Minibinder mutations against a Hahella phasin family protein

A lone tyrosine sat among the small and aliphatic side chains of the binding site on the target, a phasin family protein from Hahella. The site was mostly helical, with a short loop near one end. Every structure and every effect on binding described here was computed, and none was measured.

Target sequence, possibly one domain of the protein: MENHQFDTMTEQMKKMMEPAARLNTALLEHMGKLAEFQMKSARTYGDMTLENIKGASAVKDLESLKGYASGQADFVGNLGSRIMEDFRTLGQLGAELKEDVEKAFSESSGQEEESAKEGTDKEISDKEA

Starting minibinder, 85 residues: GITQEDVLEHIEDTADKIIEKIINNPDLSTDDMIDAVEDIIEDGIDKFDKDVDKKVDDEMDKFALKFGFRPAMLNILLAVVRLLN

Computed backbone of the complex, before any changes:
């Protein structure tokens, strides 16, 4: 009687600990990817800002003001493109986290690791615009 | 949609209005000229936002264009402030 209850409790703890360990690993990995993304983005936006500050320092008269202003069209295009790329990357990180969380719980049933998770990832990518 | 040439046209229109304001008002104080330039920039942003809303359907594309345009306008304002001081 008591040995069966101990065995059942041990098995339940093991069943809880395994998914929790996988979830913790997925969360830590995702935090690392997000931190790397933030650092790369900060460098890129910083470089764009520094380049624009250098250009503004050269404005000395109305002619150079007009030239600086006209150059801002390229800045708008570059910044807009980077913002769209960042949206895409954030969407991919979110999809990867969702997949890893689902995988952490799926592996306690032990059956379908490969194909289904890739299909979910593709669906999220289709909503990128 | 909004092309790179559309963006350039919006920026150059705003810049031309700023330059004309400076040339035609040599007696304005620096503070009053900066206020006038701020109003010109606000109008340019409003016109750009309306053009984006009219010509762009995708909400993410709208956001990226509108968000990118504002720092460019602020950069122009800061350049004017530096020029006038």
């Amino acid at each position: 009687m008591e040995n069966h209850q101990f065995d059942t409790m041990t098995e339940q703890m093991k069943k809880m600990m395994e998914p929790a360990a996988r979830l913790n690993t997925a969360l830590l990995e995702h935090m690392g990817k997000l931190a790397e993304f933030q650092m790369k983005s900060a460098r890129t936006y910083g470089d764009m800002t520094l380049e624009n500050i250098k250009g503004a320092s050269a404005v000395k008269d109305l002619e150079s003001l007009k030239g600086y202003a006209s150059g801002q069209a390229d800045f708008v295009g570059n910044l807009g493109s980077r913002i769209m790329e960042d949206f895409r990357t954030l969407g991919q990180l979110g999809a990867e986290l969702k997949e890893d969380v689902e995988k952490a719980f799926s592996e306690s049933s032990g059956q379908e690791e490969e194909s289904a998770k890739e299909g979910t990832d593709k669906e999220i990518s289709d909503k990128e615009a | 949609g909004i092309t790179q040439e559309d963006v350039l046209e919006h920026i150059e229109d705003t810049a031309d209005k700023i330059i004309e304001k400076i040339i035609n008002n040599p007696d304005l104080s620096t503070d009053d000229m900066i206020d006038a330039v701020e109003d010109i920039i606000e109008d340019g942003i409003d016109k750009f936002d309306k053009d984006v809303d009219k010509k762009v359907d995708d909400e993410m594309d709208k956001f990226a264009l509108k968000f990118g345009f504002r720092p460019a306008m602020l950069n122009i304002l800061l350049a004017v402030v530096r020029l006038l001081n």

The binder met the target with two helices. Helix 1 ran along the target from L62 to V76, while helix 3 stretched from the target's S57, past the tyrosine, Y68, to F87. All mutations were in the binder. Each mutant was made from, and compared with, the best design up to that point, called the baseline.

1. Q4Y replaced a helix 1 glutamine that hydrogen-bonded to the target's D74 and the backbone of its A73. Taken alone, the mutation was predicted to leave binding about as tight as the baseline's, and it was not kept. The tyrosine lay against both residues and still bonded to D74, so added surface contact may have offset the lost backbone bond.

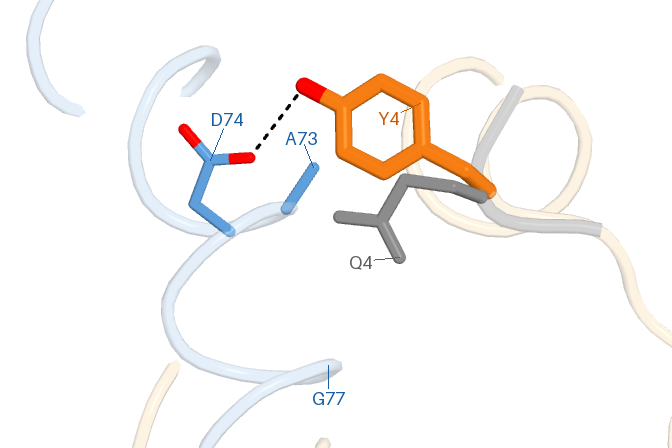
Q4Y beside target A73, D74 and G77, with the old side chain in gray, the new one in orange and the target's residues in blue. Here and below, any dashes link polar atoms that lie close in one sampled model; the description keeps to bonds found in a majority of the models.

2. L8F/F63M/P71G/N75D changed both helices. L8 had rested on the target's S70 and A73, F63 on I83 and F87, and P71 on F75 and L79, while N75 had touched Y68 and hydrogen-bonded to Q72. Relative to the baseline, predicted binding deteriorated sharply. The mutant could not be placed reliably on the target, so its contacts were unknown. A flexible glycine in the helix or a charge beside the target's tyrosine could have been costly, but neither was tested separately.

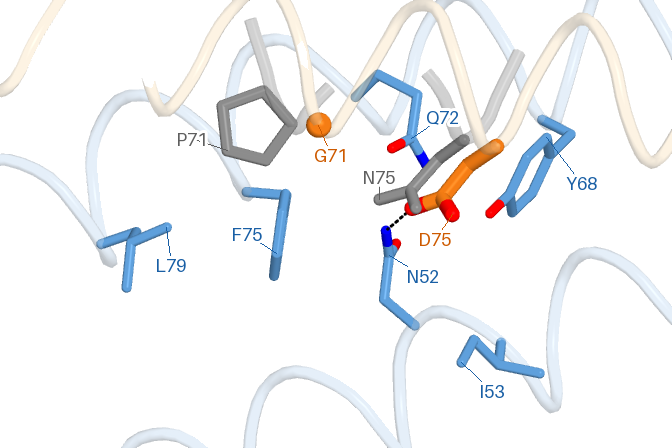
N75D and P71G with target N52, I53, Y68, Q72, F75 and L79.

3. A64I/A72I/A79R/R82Y altered helix 3 alone. A64 had faced the target's G80, I83 and M84, A72 its Q72, and A79 its V59 and Y68. R82 had hydrogen-bonded to the backbone of target S57 and V59. The computed verdict was strongly detrimental, again without a trustworthy binding mode. Enlarging three interface alanines at once may have kept the helices from approaching closely, although the loss of the arginine could also have contributed.

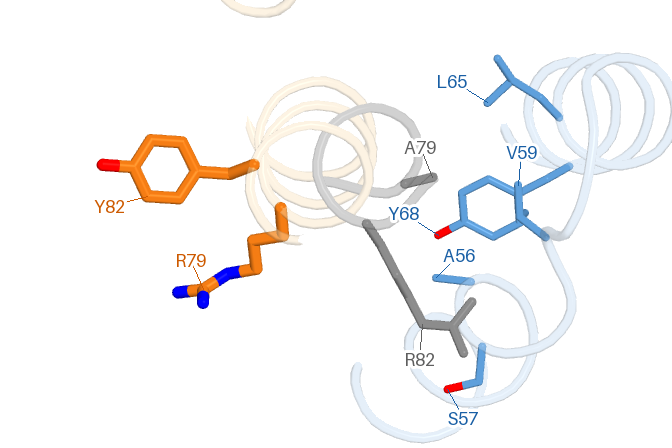
A79R and R82Y laid onto the earlier design's pose, near target A56, S57, V59, L65 and Y68.

4. F63Y added a hydroxyl to the ring that lay against the target's I83 and F87. The mutant was expected to bind about as tightly as the baseline and was set aside. The tyrosine made no lasting contact with the target, which suggested that the original ring had contributed little there.

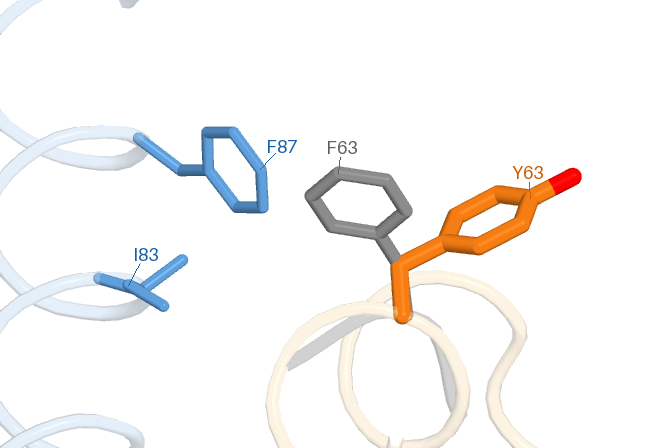
F63Y near target I83 and F87.

5. D16E/F67M/A79N/L83M changed D16, which formed a salt bridge with the target's K66, and three helix 3 residues. F67 had touched target I83, A79 had touched V59 and Y68, and L83 had leaned on the target's loop at K60 and D61. Modelled binding fell far below the baseline's, and no dependable complex emerged. As in mutant 3, a larger, polar residue had replaced A79, a plausible but unproven cause.

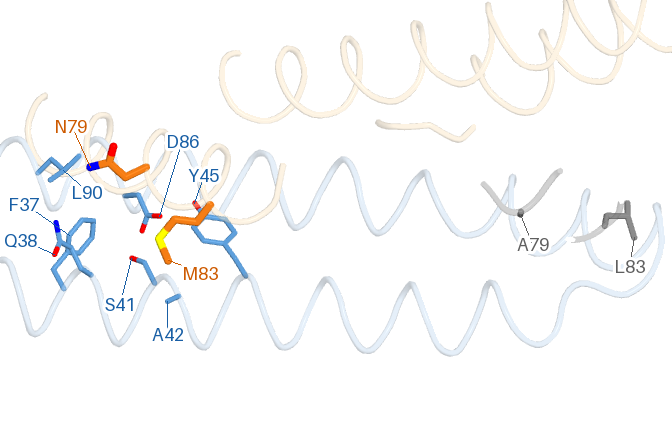
L83M and A79N laid onto the earlier design's pose, with target F37, Q38, S41, A42, Y45, D86 and L90.

6. G68A put a methyl group on a helix 3 glycine that only grazed the target's V76, L79 and I83. The prediction judged it beneficial, and this mutant became the baseline. The alanine settled against target V76 and L79. It probably filled a small hydrophobic gap, and alanine also favors a helix more than glycine does. Nearby contacts shifted: the binder's D61 and L65 reached target M84, while its M60, F63 and P71 let go of target M84, I83 and L79, respectively.

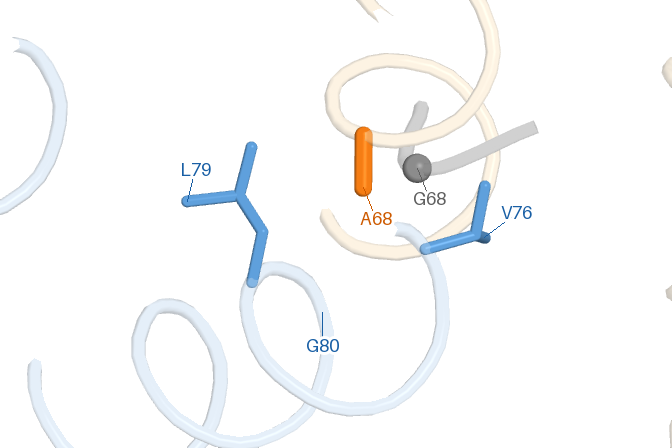
G68A with target V76, L79 and G80.

7. F67L exchanged the aromatic ring touching the target's I83 for a smaller aliphatic side chain. On its own, it was predicted to bind about as well as the baseline, which still carried only G68A. Leucine maintained the contact with I83, although the binder's A72 slipped off target F75. A ring was apparently unnecessary at this position.

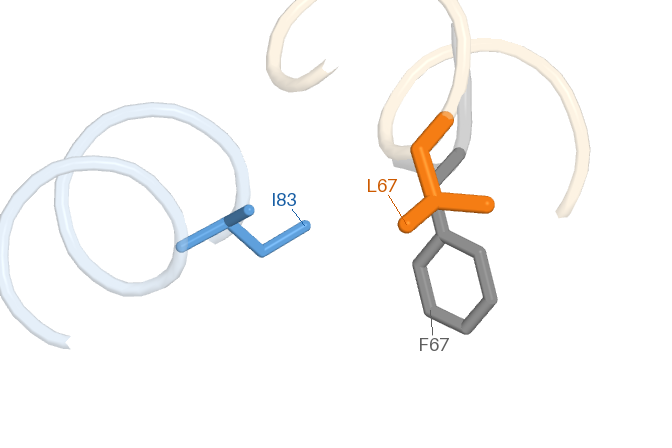
F67L next to target I83.

8. E5Q removed the charge from a helix 1 residue that had no regular partner on the target. Predicted binding persisted essentially unchanged, and the baseline stood. The glutamine found no partner either, as suited a position outside the interface.

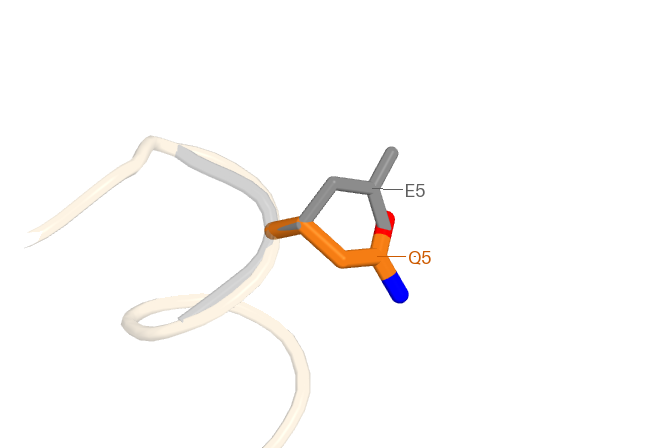
E5Q, with no target residue close enough to be drawn.

9. L8A/I11L/P71E/L83K replaced four nonpolar residues. L8 had covered the target's S70 and A73, I11 its A69, Q72 and A73, P71 its F75, and L83 its K60 and D61. The computed effect was detrimental, and the mutations were dropped. A8 merely brushed target A73, L11 lost A69, and K83 held only K60, though E71 reached L79 as well as F75. The binder's E12 also came away from target K66. Thinner coverage along helix 1 was a likely contributor, since the target's alanines there offered little bulk of their own.

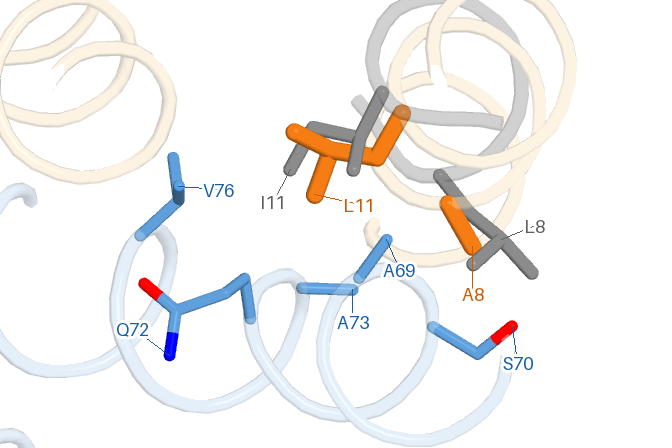
I11L and L8A with target A69, S70, Q72, A73 and V76.

10. V7I/I19V/L65I/A68Q changed V7, which lay on the target's A73 and V76, and I19, which lay on L62 and K66. In helix 3, L65 had touched target M84, and A68 had touched V76 and L79. This mutant was expected to bind far less tightly than the baseline. I7 kept its partners, but V19 fell short of target L62, I65 left the interface, and the binder's E12 no longer nestled against target K66 and S70. Q68 retained V76 and L79 and hydrogen-bonded to the backbone of target G80. That bond did not rescue the set, and the longer, polar side chain may have fitted the hydrophobic gap poorly.

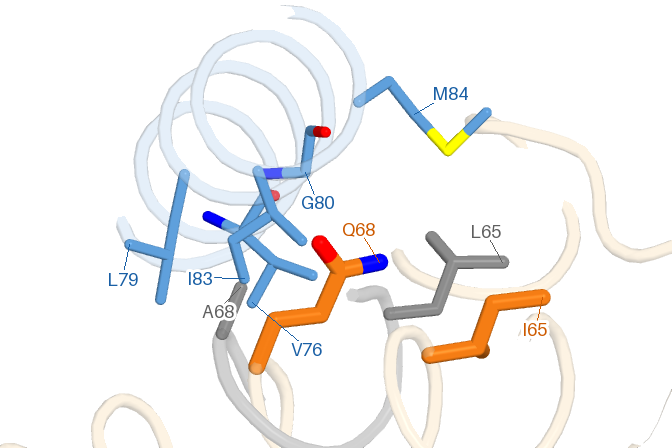
A68Q and L65I with target V76, L79, G80, I83 and M84.

11. I11F/A15R/A64I/L83M involved I11, on the target's A69, Q72 and A73, and A15, just within reach of K66 and A69. A64 had sat against target I83 and M84, and L83 against K60 and D61. Against the baseline, predicted binding dropped steeply. Yet I64 spread to target G80 and F87, M83 extended from V59 to L65, and F11 traded A69 for V76. R15 hydrogen-bonded to target S70, while the binder's E12 lost its hold on both S70 and K66. The arginine may have displaced the glutamate, or the added bulk may have shifted the helices. Broader contact evidently did not ensure a better modelled fit.

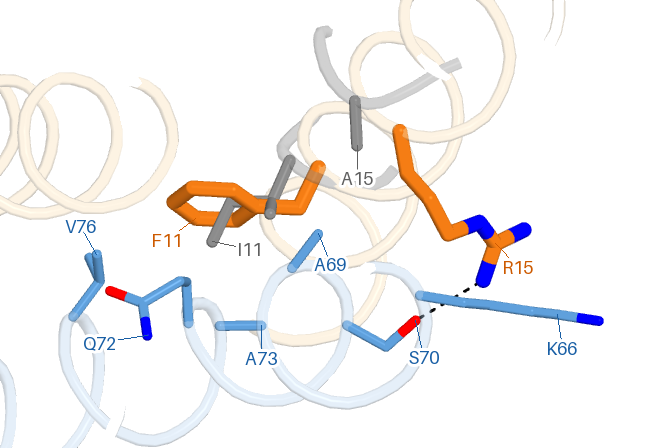
I11F and A15R with target K66, A69, S70, Q72, A73 and V76.

12. R82I removed the arginine that lay along the target's S57 and hydrogen-bonded to the backbone of S57 and V59. The computed verdict was heavily unfavorable. The isoleucine turned up against target T49, and distant contacts loosened, those of binder E12 with target K66 and S70 and of binder L65 with target M84. This suggested that the whole binder had shifted, though the contacts did not reveal why.

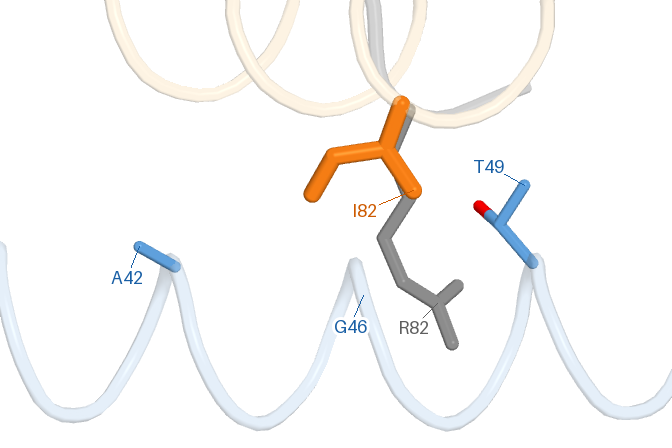
R82I, with the old binder laid onto the new pose, near target A42, G46 and T49.

13. L8Q/F67E/F69I/R82V changed the same arginine, along with L8 on the target's S70 and A73, F67 on its I83, and F69 on its V76. The mutant was predicted to bind about as tightly as the baseline and was not adopted. Q8 stayed on target A73 and hydrogen-bonded to the backbone of S70, while E67 and I69 only skimmed the surface. V82 remained on target S57 without the arginine's bonds, and the binder's N75 gained target N52. Those bonds were therefore dispensable in this combination. Staying seated at S57 may have mattered more, or the other mutations may have compensated.

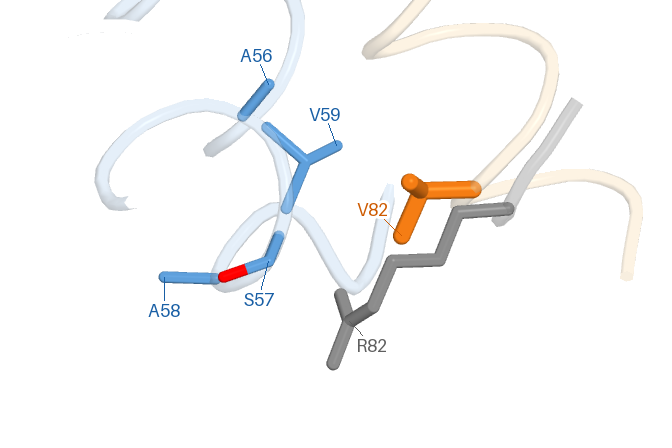
R82V with target A56, S57, A58 and V59.

14. M60R/D61S/F67M/L78Y changed helix 3 residues that touched the target's F87, M84 and I83, in that order, plus L78, which had no stable contact. Predicted binding improved, and all four mutations joined G68A in the baseline. Y78 reached target I53 and A56, and R60 lay across both M84 and F87, presumably with the aliphatic part of its side chain. S61 and M67 made only glancing contact, and the binder's L65 left target M84. The tyrosine's reach onto a further hydrophobic patch was an attractive explanation, but no mutant separated it from the other changes.

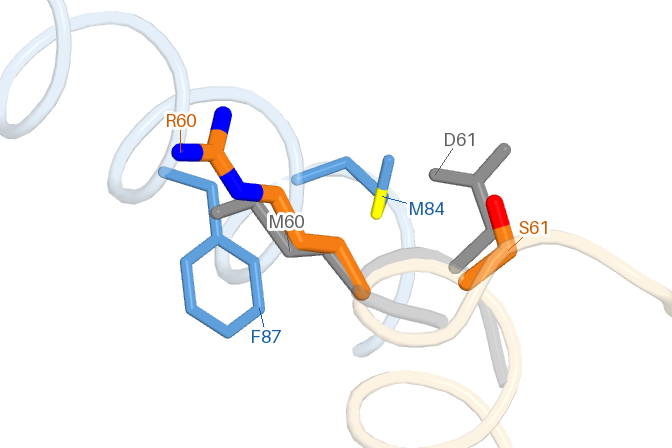
M60R and D61S with target M84 and F87.

15. P71A replaced the helix 3 proline resting on the target's F75. By itself, it was expected to leave binding much like that of the new baseline, and the proline stayed. Alanine preserved the contact with F75. The binder's N75 gained a hydrogen bond to target Q72, while its A72 and A79 lost target F75 and V59, respectively. These small changes may have cancelled out, and proline's rigidity seemed unnecessary.

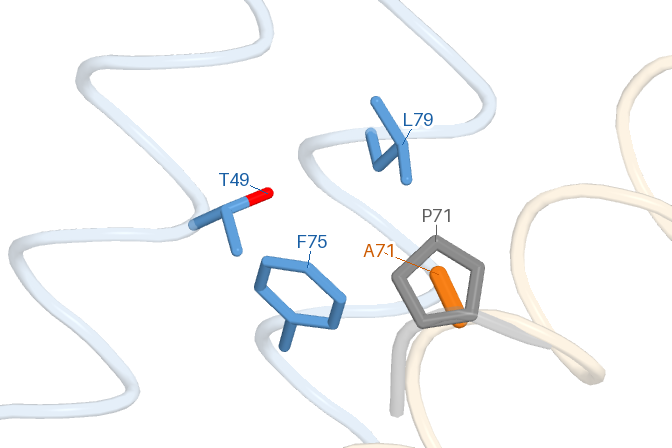
P71A with target T49, F75 and L79.

16. E12I/F63W/A68L/F69M changed E12, which touched the target's K66 and hydrogen-bonded to S70. F63 had met target F87, A68 had met V76 and L79, and F69 had grazed V76. Modelled binding deteriorated markedly, and the baseline was retained. I12 kept both neighbors but could not form the hydrogen bond, and W63 and M69 made the same contacts as their predecessors. L68 extended to target I83, while the binder's A64 lost target I83 and M84 and its P71 lost target F75. The leucine may have propped helix 3 away from the surface, although the missing bond to S70 was another candidate.

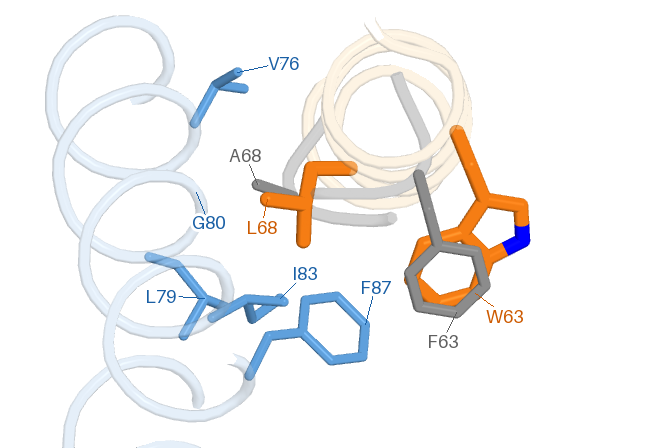
A68L and F63W with target V76, L79, G80, I83 and F87.

The best design was mutant 14, carrying M60R/D61S/F67M/G68A/L78Y. It was predicted to bind better than the starting design, with a confidently modelled interface.

Final sequence: GITQEDVLEHIEDTADKIIEKIINNPDLSTDDMIDAVEDIIEDGIDKFDKDVDKKVDDERSKFALKMAFRPAMLNILYAVVRLLN

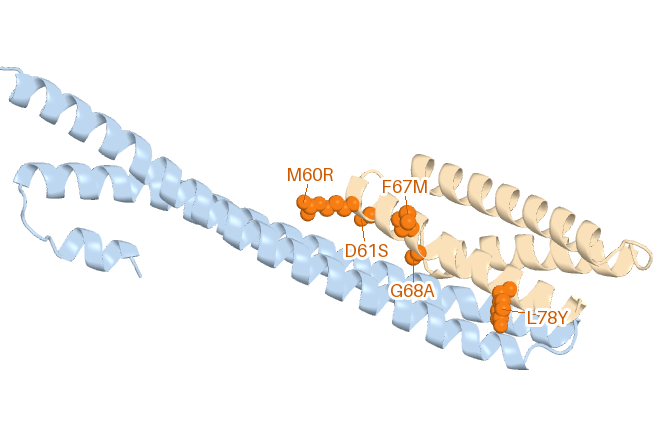
The whole final complex, with the target in pale blue, the binder in pale orange and the side chains that differ from the start as orange spheres.

On helix 1, the predictions favored the original arrangement. Binder V7, L8 and I11 covered the flat stretch from target A69 to V76, and I19, I22 and I23 gathered around target L62. Polar partners flanked these contacts, with binder Q4 bonded to target D74, E12 to S70 and D16 to K66. Every weakened mutant that could still be placed had lost some of E12's contacts, making them worth watching, though E12 was never mutated alone.

On helix 3, the predictions favored small side chains where the helices came close and longer ones toward the edges. Alanine at binder position 68, against target V76 and L79, was the only gain traced to a single mutation. Tyrosine at 78, over target I53 and A56, and arginine at 60, over target M84 and F87, were supported only as part of a set. Binder R82 belonged beside target S57, and L83 against the loop at K60 and D61. Single substitutions at binder positions 4, 5, 63, 67 and 71 made little predicted difference. The changes to avoid were isoleucine at 82 and, less certainly because they always came with other mutations, anything larger than alanine at 64, 68 or 79.